The target is a bacterial transcriptional regulator of the TetR family.

Target sequence: MTTQEEKTRRAELITAASRLFKEQGYERTTVRDLAQAVGMQSGSLFYHFRTKEEMLVAVMAAGIGELTDRLEEALAEAKTPLEKLKTVFRVHLDTLLGDDKGALSVLLYEWPSLSDKARTELIKLRDAYERDWQQVLDEAAAAGLVHSDTRLLRKLLLGGLHWTIQWYKADGSSSPKELADRMLELVLKK

Starting minibinder: MSPQLLSFLKGYIYYQKYKEIREALRESGSSKNPEDELKKLLSPEDFKIFKEGKPFFSLQEFFFS

A model of the two together, with the target as the first chain:
Amino acid sequence: MTTQEEKTRRAELITAASRLFKEQGYERTTVRDLAQAVGMQSGSLFYHFRTKEEMLVAVMAAGIGELTDRLEEALAEAKTPLEKLKTVFRVHLDTLLGDDKGALSVLLYEWPSLSDKARTELIKLRDAYERDWQQVLDEAAAAGLVHSDTRLLRKLLLGGLHWTIQWYKADGSSSPKELADRMLELVLKK
Amino acid sequence: MSPQLLSFLKGYIYYQKYKEIREALRESGSSKNPEDELKKLLSPEDFKIFKEGKPFFSLQEFFFS
């Protein structure tokens, strides 16, 4: 098996695992279910992942990686500090509330399924995503757009954006992108 | 106490109970599903409260713990 064939098979397995974990839950999904979904024998699955928990970590890592990639791609097209601010709000909320929940869907339901040891890799990926947020906020503060306590501001903003899960209605008056813009307006310095 | 606040607090309590059940099952080597065990302890209405709150509490733990 070539390195590209190995990467392709691993990606297929992560995709199948994401679907099965979402549909059946982590606990009910067996190694055999996963192997059957991609046409592997269970022993061949072991070549890619030693445990079901390792596969859950890989699924969540792929979701966080997708979120980070979307943000970085969108930030590359933003030209001003204000455009970058709009970008971080929009990408974050669209991921949480939009039709494309798939990026974080398994994490949203299965984070408590991981042992503390297994979470370490994912925390590093979270920190990398938050560094992008922090850099955008620091640039915005330097431009006078937001208050200078940007570390506290980041925690406040992420907390507020996450709370929308509890009250946002998809058939309401605002799309996730529109809501993100409206929430940013509350934070901009006048 | 408003019904919305009560539901949120119940959601938090049931999320913590779910984690306790998960840890107990892990420690005992059980293959039982922690969510099914929680479901046995709750009314259908209260289990729905747990399920609806789970993504928020899971996300908060990921970002803030």

The structures and binding outcomes that follow are all computed predictions, with no affinity measurements behind them.

## Trial 1: positions 25, 54 and 58

With Leu25Lys, Lys54Leu and Ser58Asn, predicted binding is stronger than for the starting design. In the binder's first helix, Leu25 has no lasting contact, whereas lysine forms a salt bridge to the target's Glu27. In the third helix, Leu54 still rests against target Tyr109 but gives up the lysine's hydrogen bond to its backbone. Ser58 bonds to the backbone of target Leu107 and Leu108; asparagine keeps the Leu108 bond and extends its packing to Trp111 and Pro112.

Around Pro112, the binder's Tyr15 and Lys19 loosen, Arg22 packs in, and Arg26 gains a backbone hydrogen bond, though it lies near the like charge of target Arg119. The new salt bridge and broader packing may both help, but their shares cannot be separated. All three edits carry forward, and this design becomes the incumbent.

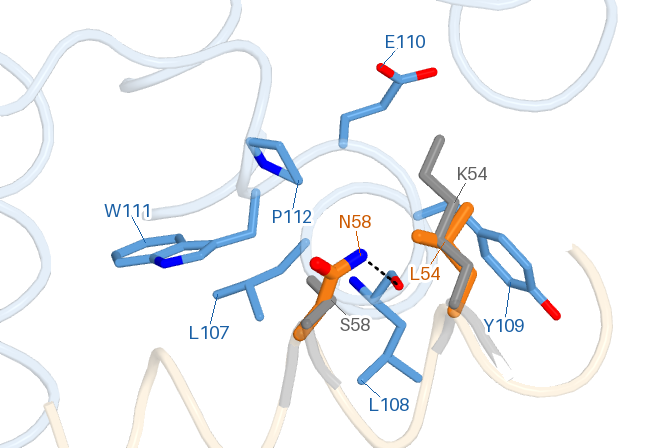
Ser58Asn and Lys54Leu beside target residues Leu107 to Pro112, with old side chains in gray, new ones in orange and the target in blue. Here and below, any dashes link polar atoms that lie close in one sampled model; the description keeps to bonds found in a majority of the models.

## Trial 2: positions 18, 25 and 59

Tyr18Val, Lys25Tyr and Leu59His are predicted to destabilize the complex severely, and no reliable binding geometry emerges. In the incumbent, Tyr18 lies against the target's Pro112, Lys25 pairs with Glu27, and Leu59, in the third helix, sits among target Leu96, Leu108 and His162. A polar imidazole probably suits those leucines poorly, but the shorter side chain at 18 and lost charge at 25 could also matter. The incumbent stays.

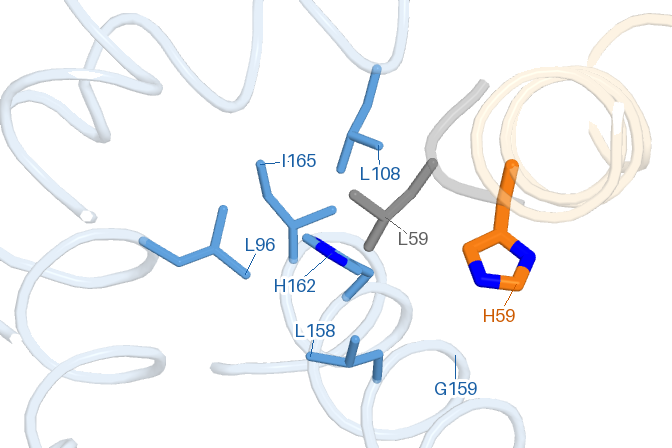
Leu59His with target Leu96, Leu108, His162 and Ile165.

## Trial 3: positions 33 and 60

The modelled interaction gets weaker with Asn33Asp and Gln60Met. In the loop before the binder's second helix, aspartate retains the asparagine's contact with target Glu27 and adds a salt bridge to Arg28. In the third helix, methionine cannot replace the hydrogen bond from Gln60 to target His162, and only grazes the ring. That loss, or placing an acid beside Glu27, may outweigh the new ion pair. Neither edit is kept.

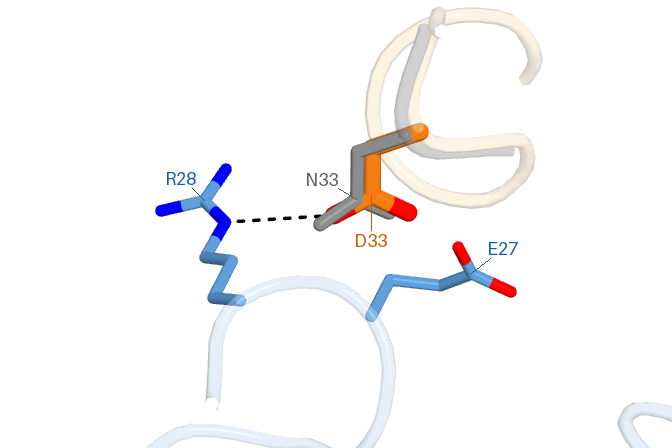
Asn33Asp beside target Glu27 and Arg28.

## Trial 4: positions 22 and 63

Arg22Tyr and Phe63Arg make predicted binding much weaker. In the first helix, Tyr22 hydrogen-bonds to target Glu27 and Ser113, but lacks the arginine's salt bridge to Glu27 and its bond to the Pro112 backbone. Near the binder's C terminus, Phe63 is enclosed by target His92, Arg126, Tyr129, Glu130 and His162. Arginine packs instead against Leu158 and His162, with a backbone hydrogen bond to Arg126.

The binder's Leu59 also loses target Leu96, and Gln60 loses its hydrogen bond. I suspect that emptying the phenylalanine's pocket is costly, although the tyrosine may share the blame. The incumbent is unchanged.

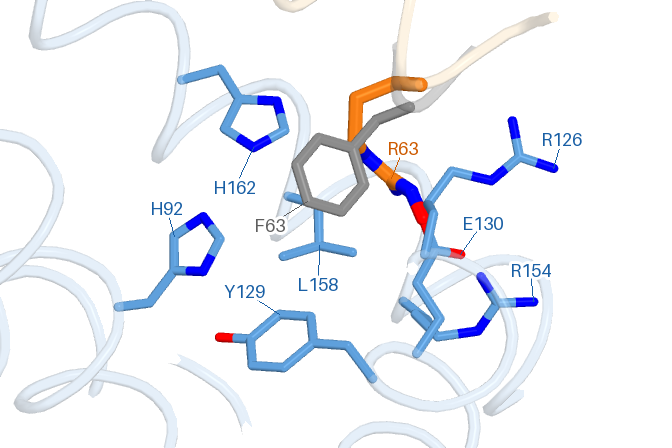
Phe63Arg among target His92, Arg126, Tyr129, Glu130, Leu158 and His162.

## Trial 5: positions 34 and 54

Together, Pro34Ala and Leu54Tyr are predicted to destabilize the complex. Pro34, in the second helix, packs against target Glu27; alanine makes a backbone hydrogen bond to it instead. Tyr54 keeps the leucine's contact with target Tyr109, bonds to its backbone and reaches Pro112, while the binder's Arg22 loses its bond to the Pro112 backbone. With gains as well as losses, the contacts give no clear explanation, though losing proline's rigidity could contribute. Both edits are dropped.

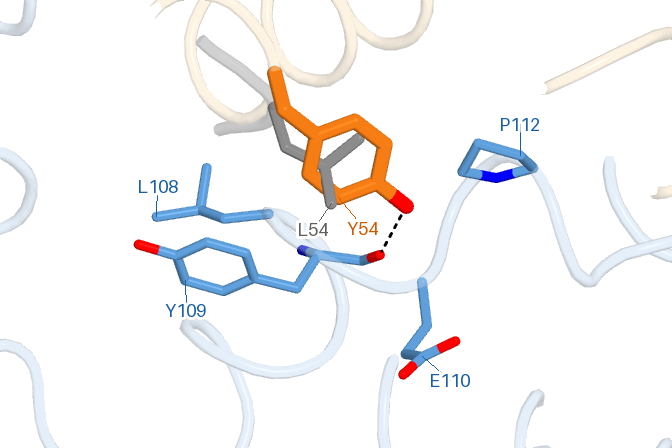
Leu54Tyr next to target Leu108, Tyr109 and Pro112.

## Trial 6: positions 22 and 59

With Arg22Tyr and Leu59Pro, the modelled interaction gets far weaker, and the binder cannot be placed with confidence. Tyrosine again removes the charge that pairs with target Glu27. Proline takes away the leucine's reach toward target Leu96 and Leu108 and, having no amide hydrogen, may distort the third helix. Either could be responsible, and the incumbent stands.

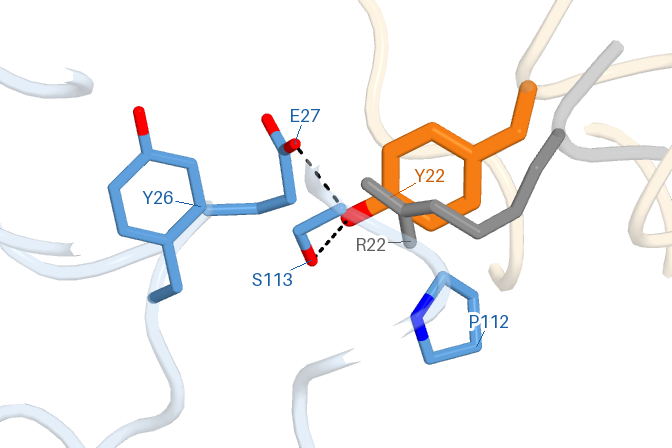
Arg22Tyr with target Glu27, Pro112 and Ser113.

## Trial 7: positions 15 and 58

Predicted binding is much weaker after Tyr15Phe and Asn58His. Position 15, in the first helix, only brushes target Pro112 with either ring. His58 preserves the asparagine's contacts with target Leu108, Trp111 and Pro112, and adds packing and a backbone hydrogen bond at Tyr109. Elsewhere, the binder's Asn33 leaves target Glu27. These contacts do not account for so large a drop; the imidazole may fit awkwardly, or the tyrosine hydroxyl may matter within the binder. Neither edit carries forward.

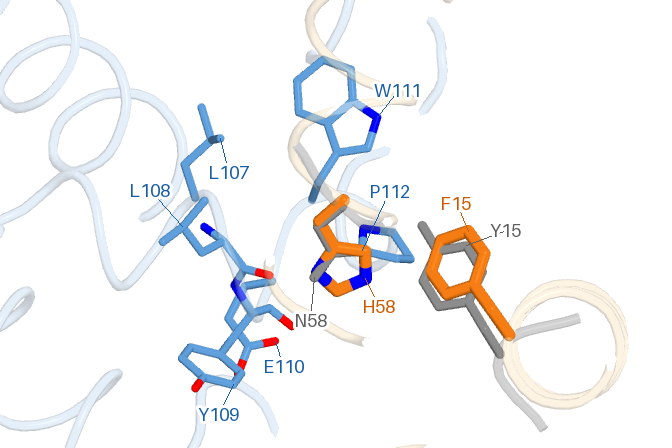
Asn58His and Tyr15Phe with target residues Leu107 to Pro112.

## Trial 8: positions 8 and 59

Phe8Leu and Leu59Asp are predicted to destabilize the complex greatly. Leucine at 8, early in the first helix, still meets target Trp163 as the phenylalanine does. Asp59 hydrogen-bonds to target His162 and touches Leu108 and Ile165, but no longer reaches Leu96. The binder's Phe56 and Gln60 lose their hold on His162, and Leu54 comes off Tyr109. Stripping water from a carboxylate among nonpolar side chains is expensive, so the aspartate is the likelier cause. The incumbent is retained.

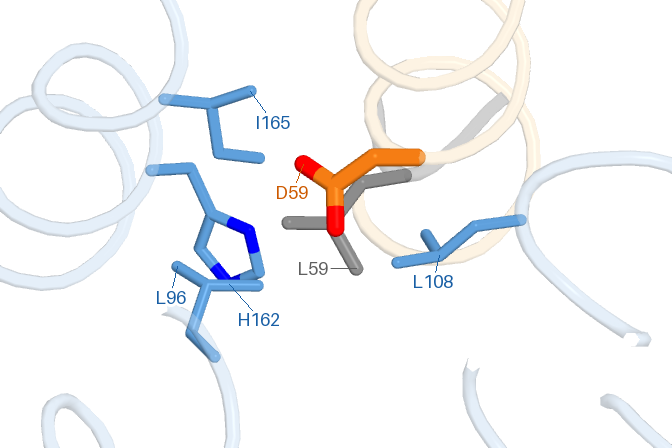
Leu59Asp among target Leu96, Leu108, His162 and Ile165.

## Trial 9: positions 56 and 63

Combining Phe56Ser with Phe63Asn leaves predicted binding far weaker, with no dependable model of the complex. Both edits remove rings from the third helix. In the incumbent, Phe56 covers target His162, Trp163 and Gln166, while Phe63 fills the pocket beside His92 and Tyr129. Small polar side chains presumably cannot bury the same surface. Both phenylalanines stay.

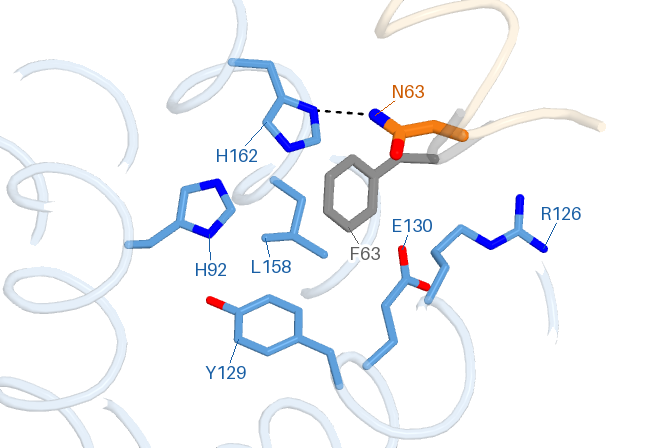
Phe63Asn with target His92, Arg126, Tyr129, Glu130 and His162.

## Trial 10: positions 26 and 60

Arg26Gln and Gln60His weaken the modelled interaction. From the first helix, Arg26 hydrogen-bonds to the backbone of target Pro112 and Leu114. Glutamine removes the like-charge pairing with target Arg119, but makes no persistent contact. His60 likewise finds no lasting partner, so the bond to target His162 disappears. The lost hydrogen bonds seem to count for more than any relief from repulsion, and the edits are discarded.

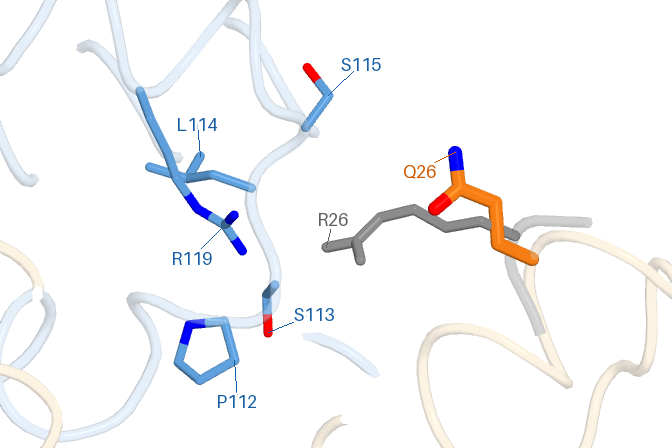
Arg26Gln near target Pro112, Leu114, Ser115 and Arg119.

## Trial 11: positions 33, 59 and 64

Asn33Gln, Leu59Pro and Phe64Thr are predicted to destabilize the complex sharply, and the binder's placement becomes uncertain. Glutamine lengthens the loop side chain that touches target Glu27, and proline again replaces the leucine facing Leu96 and Leu108. Threonine removes the ring that lies on target Lys155, Leu158 and Gly159, where glycine's lack of a side chain leaves room for a broad group. With proline present, the other edits cannot be judged separately. The incumbent holds.

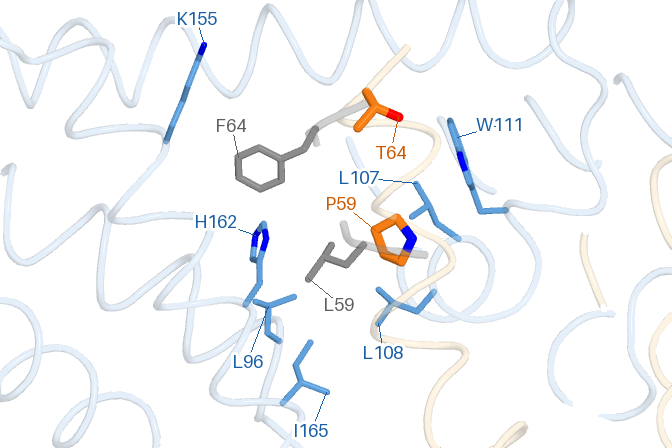
Leu59Pro and Phe64Thr, overlaid on the incumbent's pose, with target Leu96, Leu108, Lys155 and His162.

## Trial 12: positions 8, 25 and 55

The modelled interaction gets much weaker with Phe8Glu, Lys25Arg and Pro55Phe, and no convincing arrangement is found. Glutamate puts a charge where Phe8 meets the target's Trp163. Phenylalanine adds bulk where Pro55, in the third helix, sits against target Tyr109. Arginine preserves the charge facing Glu27, making it the least likely culprit on chemical grounds. None is adopted.

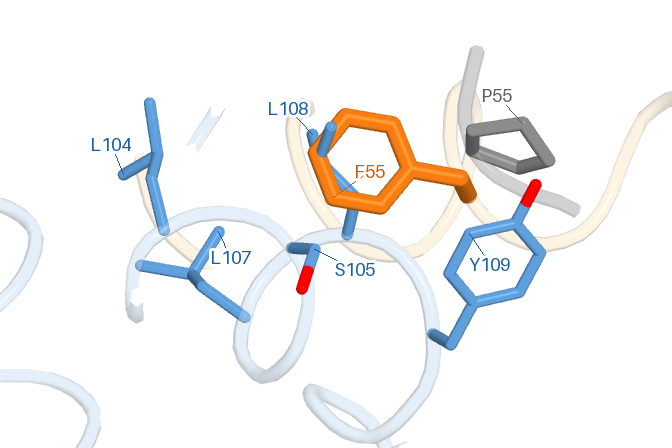
Pro55Phe, superposed on the incumbent's pose, beside target Leu107, Leu108 and Tyr109.

## Trial 13: positions 36, 53 and 56

For Asp36Glu, Gly53His and Phe56Ser, predicted binding is far weaker, again without a trustworthy structure. Asp36, in the second helix, forms a salt bridge with target Arg28, which glutamate could in principle keep. Gly53, in the third helix, just skims target Gln166, so histidine may crowd that spot, while serine removes the ring covering His162 and Trp163. The incumbent remains in place.

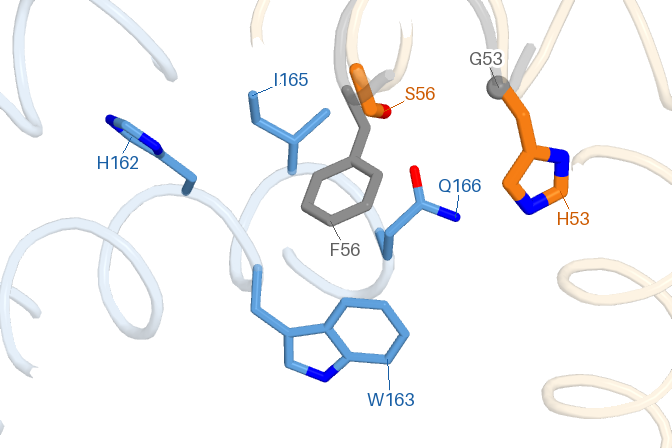
Phe56Ser and Gly53His, laid onto the incumbent's pose, with target His162, Trp163, Ile165 and Gln166.

## Trial 14: positions 31, 33 and 55

Ser31Gly, Asn33Ser and Pro55Ala are predicted to destabilize the complex. Loop position 31 has no regular target contact before or after. Ser33 only grazes target Glu27 and Arg28, whereas asparagine packs on Glu27. Ala55 keeps the proline's contact with target Tyr109, and the binder's Arg22 loses its bond to the Pro112 backbone. The contact changes are modest, so added backbone flexibility may be part of the cost. These edits are set aside.

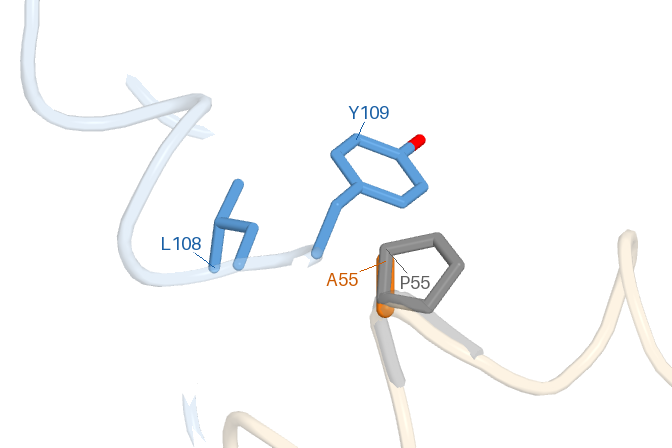
Pro55Ala beside target Leu108 and Tyr109.

## Trial 15: positions 22 and 36

With Arg22His and Asp36Thr, the modelled interaction gets stronger. His22 stays packed against target Pro112 and Ser113, but gives up the arginine's hydrogen bonds to them and its salt bridge to Glu27. Thr36 only brushes target Arg28, so the aspartate's salt bridge goes too. The binder's Arg26 gains packing against target Ser115.

The contacts do not readily explain the improvement. Exposed salt bridges often contribute little because water competes for the charges, and Lys25 still pairs with target Glu27. This also suggests that lost charge alone does not explain the Tyr22 results; the larger ring or the accompanying edits may. Both edits enter the new incumbent.

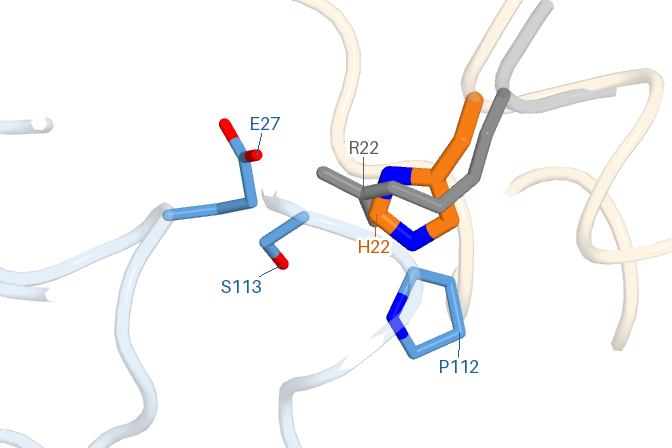
Arg22His with target Glu27, Pro112 and Ser113.

## Trial 16: positions 8 and 56

Against the new incumbent, Phe8His and Phe56Ser give weaker predicted binding. His8 maintains the contact with target Trp163. Ser56 touches and hydrogen-bonds to target Gln166, but abandons His162 and Trp163. Further along the helix, Gln60 loses its bond to His162, and Phe64 comes away from target Lys155 and Leu158. The ring at 56 may therefore help seat the end of the helix, although His8 could also contribute. Neither edit is retained.

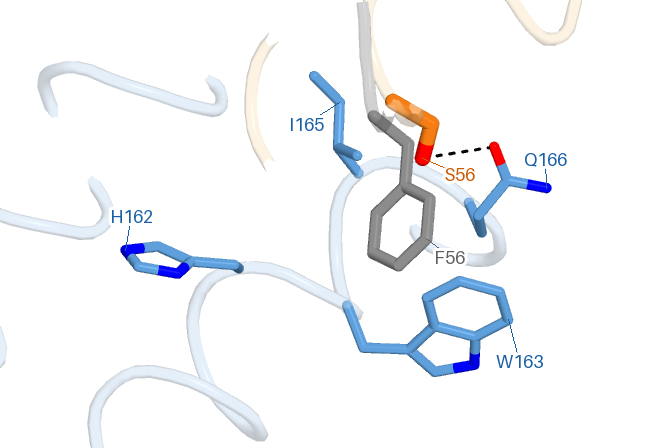
Phe56Ser facing target His162, Trp163, Ile165 and Gln166.

## Trial 17: positions 54, 56 and 60

Leu54Phe, Phe56Ser and Gln60Met are predicted to destabilize the complex strongly. Phe54 adds target Pro112 to the leucine's contact with Tyr109. Ser56 touches target Trp163 and Ile165 and bonds to Gln166, while Met60 packs on Trp163, so both positions have left His162. The binder's Phe63 loses target His92, Arg26 loses Ser115, and Pro34 loses Glu27. The new packing apparently fails to compensate for these scattered losses, and the incumbent stays.

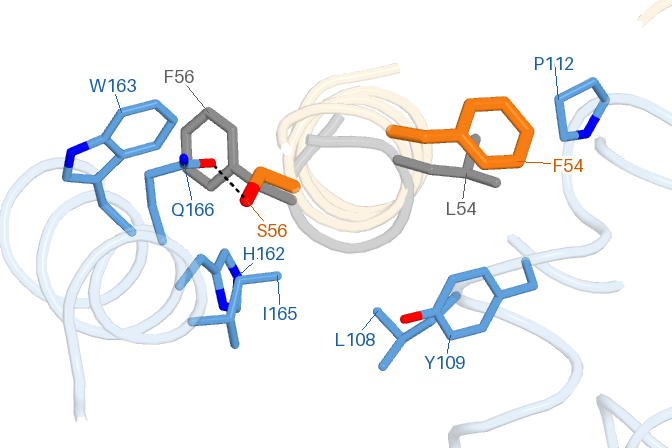
Phe56Ser and Leu54Phe with target Tyr109, Pro112, His162, Trp163 and Gln166.

## The resulting design

The best design overall comes from trial 15 and carries Arg22His, Leu25Lys, Asp36Thr, Lys54Leu and Ser58Asn. Its interface is modelled with confidence, and predicted binding is much stronger than at the start.

Final sequence: MSPQLLSFLKGYIYYQKYKEIHEAKRESGSSKNPETELKKLLSPEDFKIFKEGLPFFNLQEFFFS

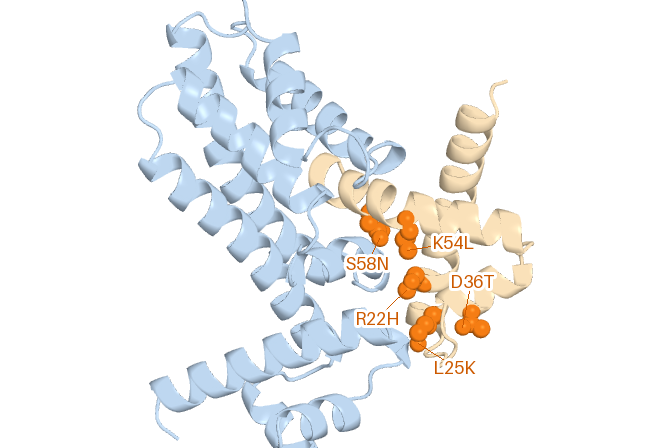
The whole final complex, with the target in pale blue, the binder in pale orange and side chains that differ from the start as orange spheres.

## What the target wants

The predictions favor a hydrophobic face on the binder's third helix. Phe56 covers target His162 and Trp163, Leu59 meets Leu96 and Leu108, Phe63 sits by His92 and Tyr129, and Phe64 lies over Leu158 and Gly159. Phe62, never edited, packs against target Ile64, Leu107, Trp111, Leu122 and Arg126. Every variant with a polar residue or proline at 56, 59, 63 or 64 has weaker predicted binding, though each includes other edits.

Around this core, the models favor amides that can hydrogen-bond: Asn58 to the target's Leu108 backbone and Gln60 to His162. Against target Tyr109, they prefer Leu54 and Pro55 to aromatic replacements. On the first helix, they favor Phe8 against target Trp163, Tyr15, Tyr18 and His22 around Pro112, a positive Lys25 facing Glu27, and Arg26 reaching the backbone at Pro112 and Leu114.

The salt bridges from binder positions 22 and 36 appear dispensable. The predictions argue against putting charge into the hydrophobic face, placing proline at 59, or giving up buried rings for an extra polar contact.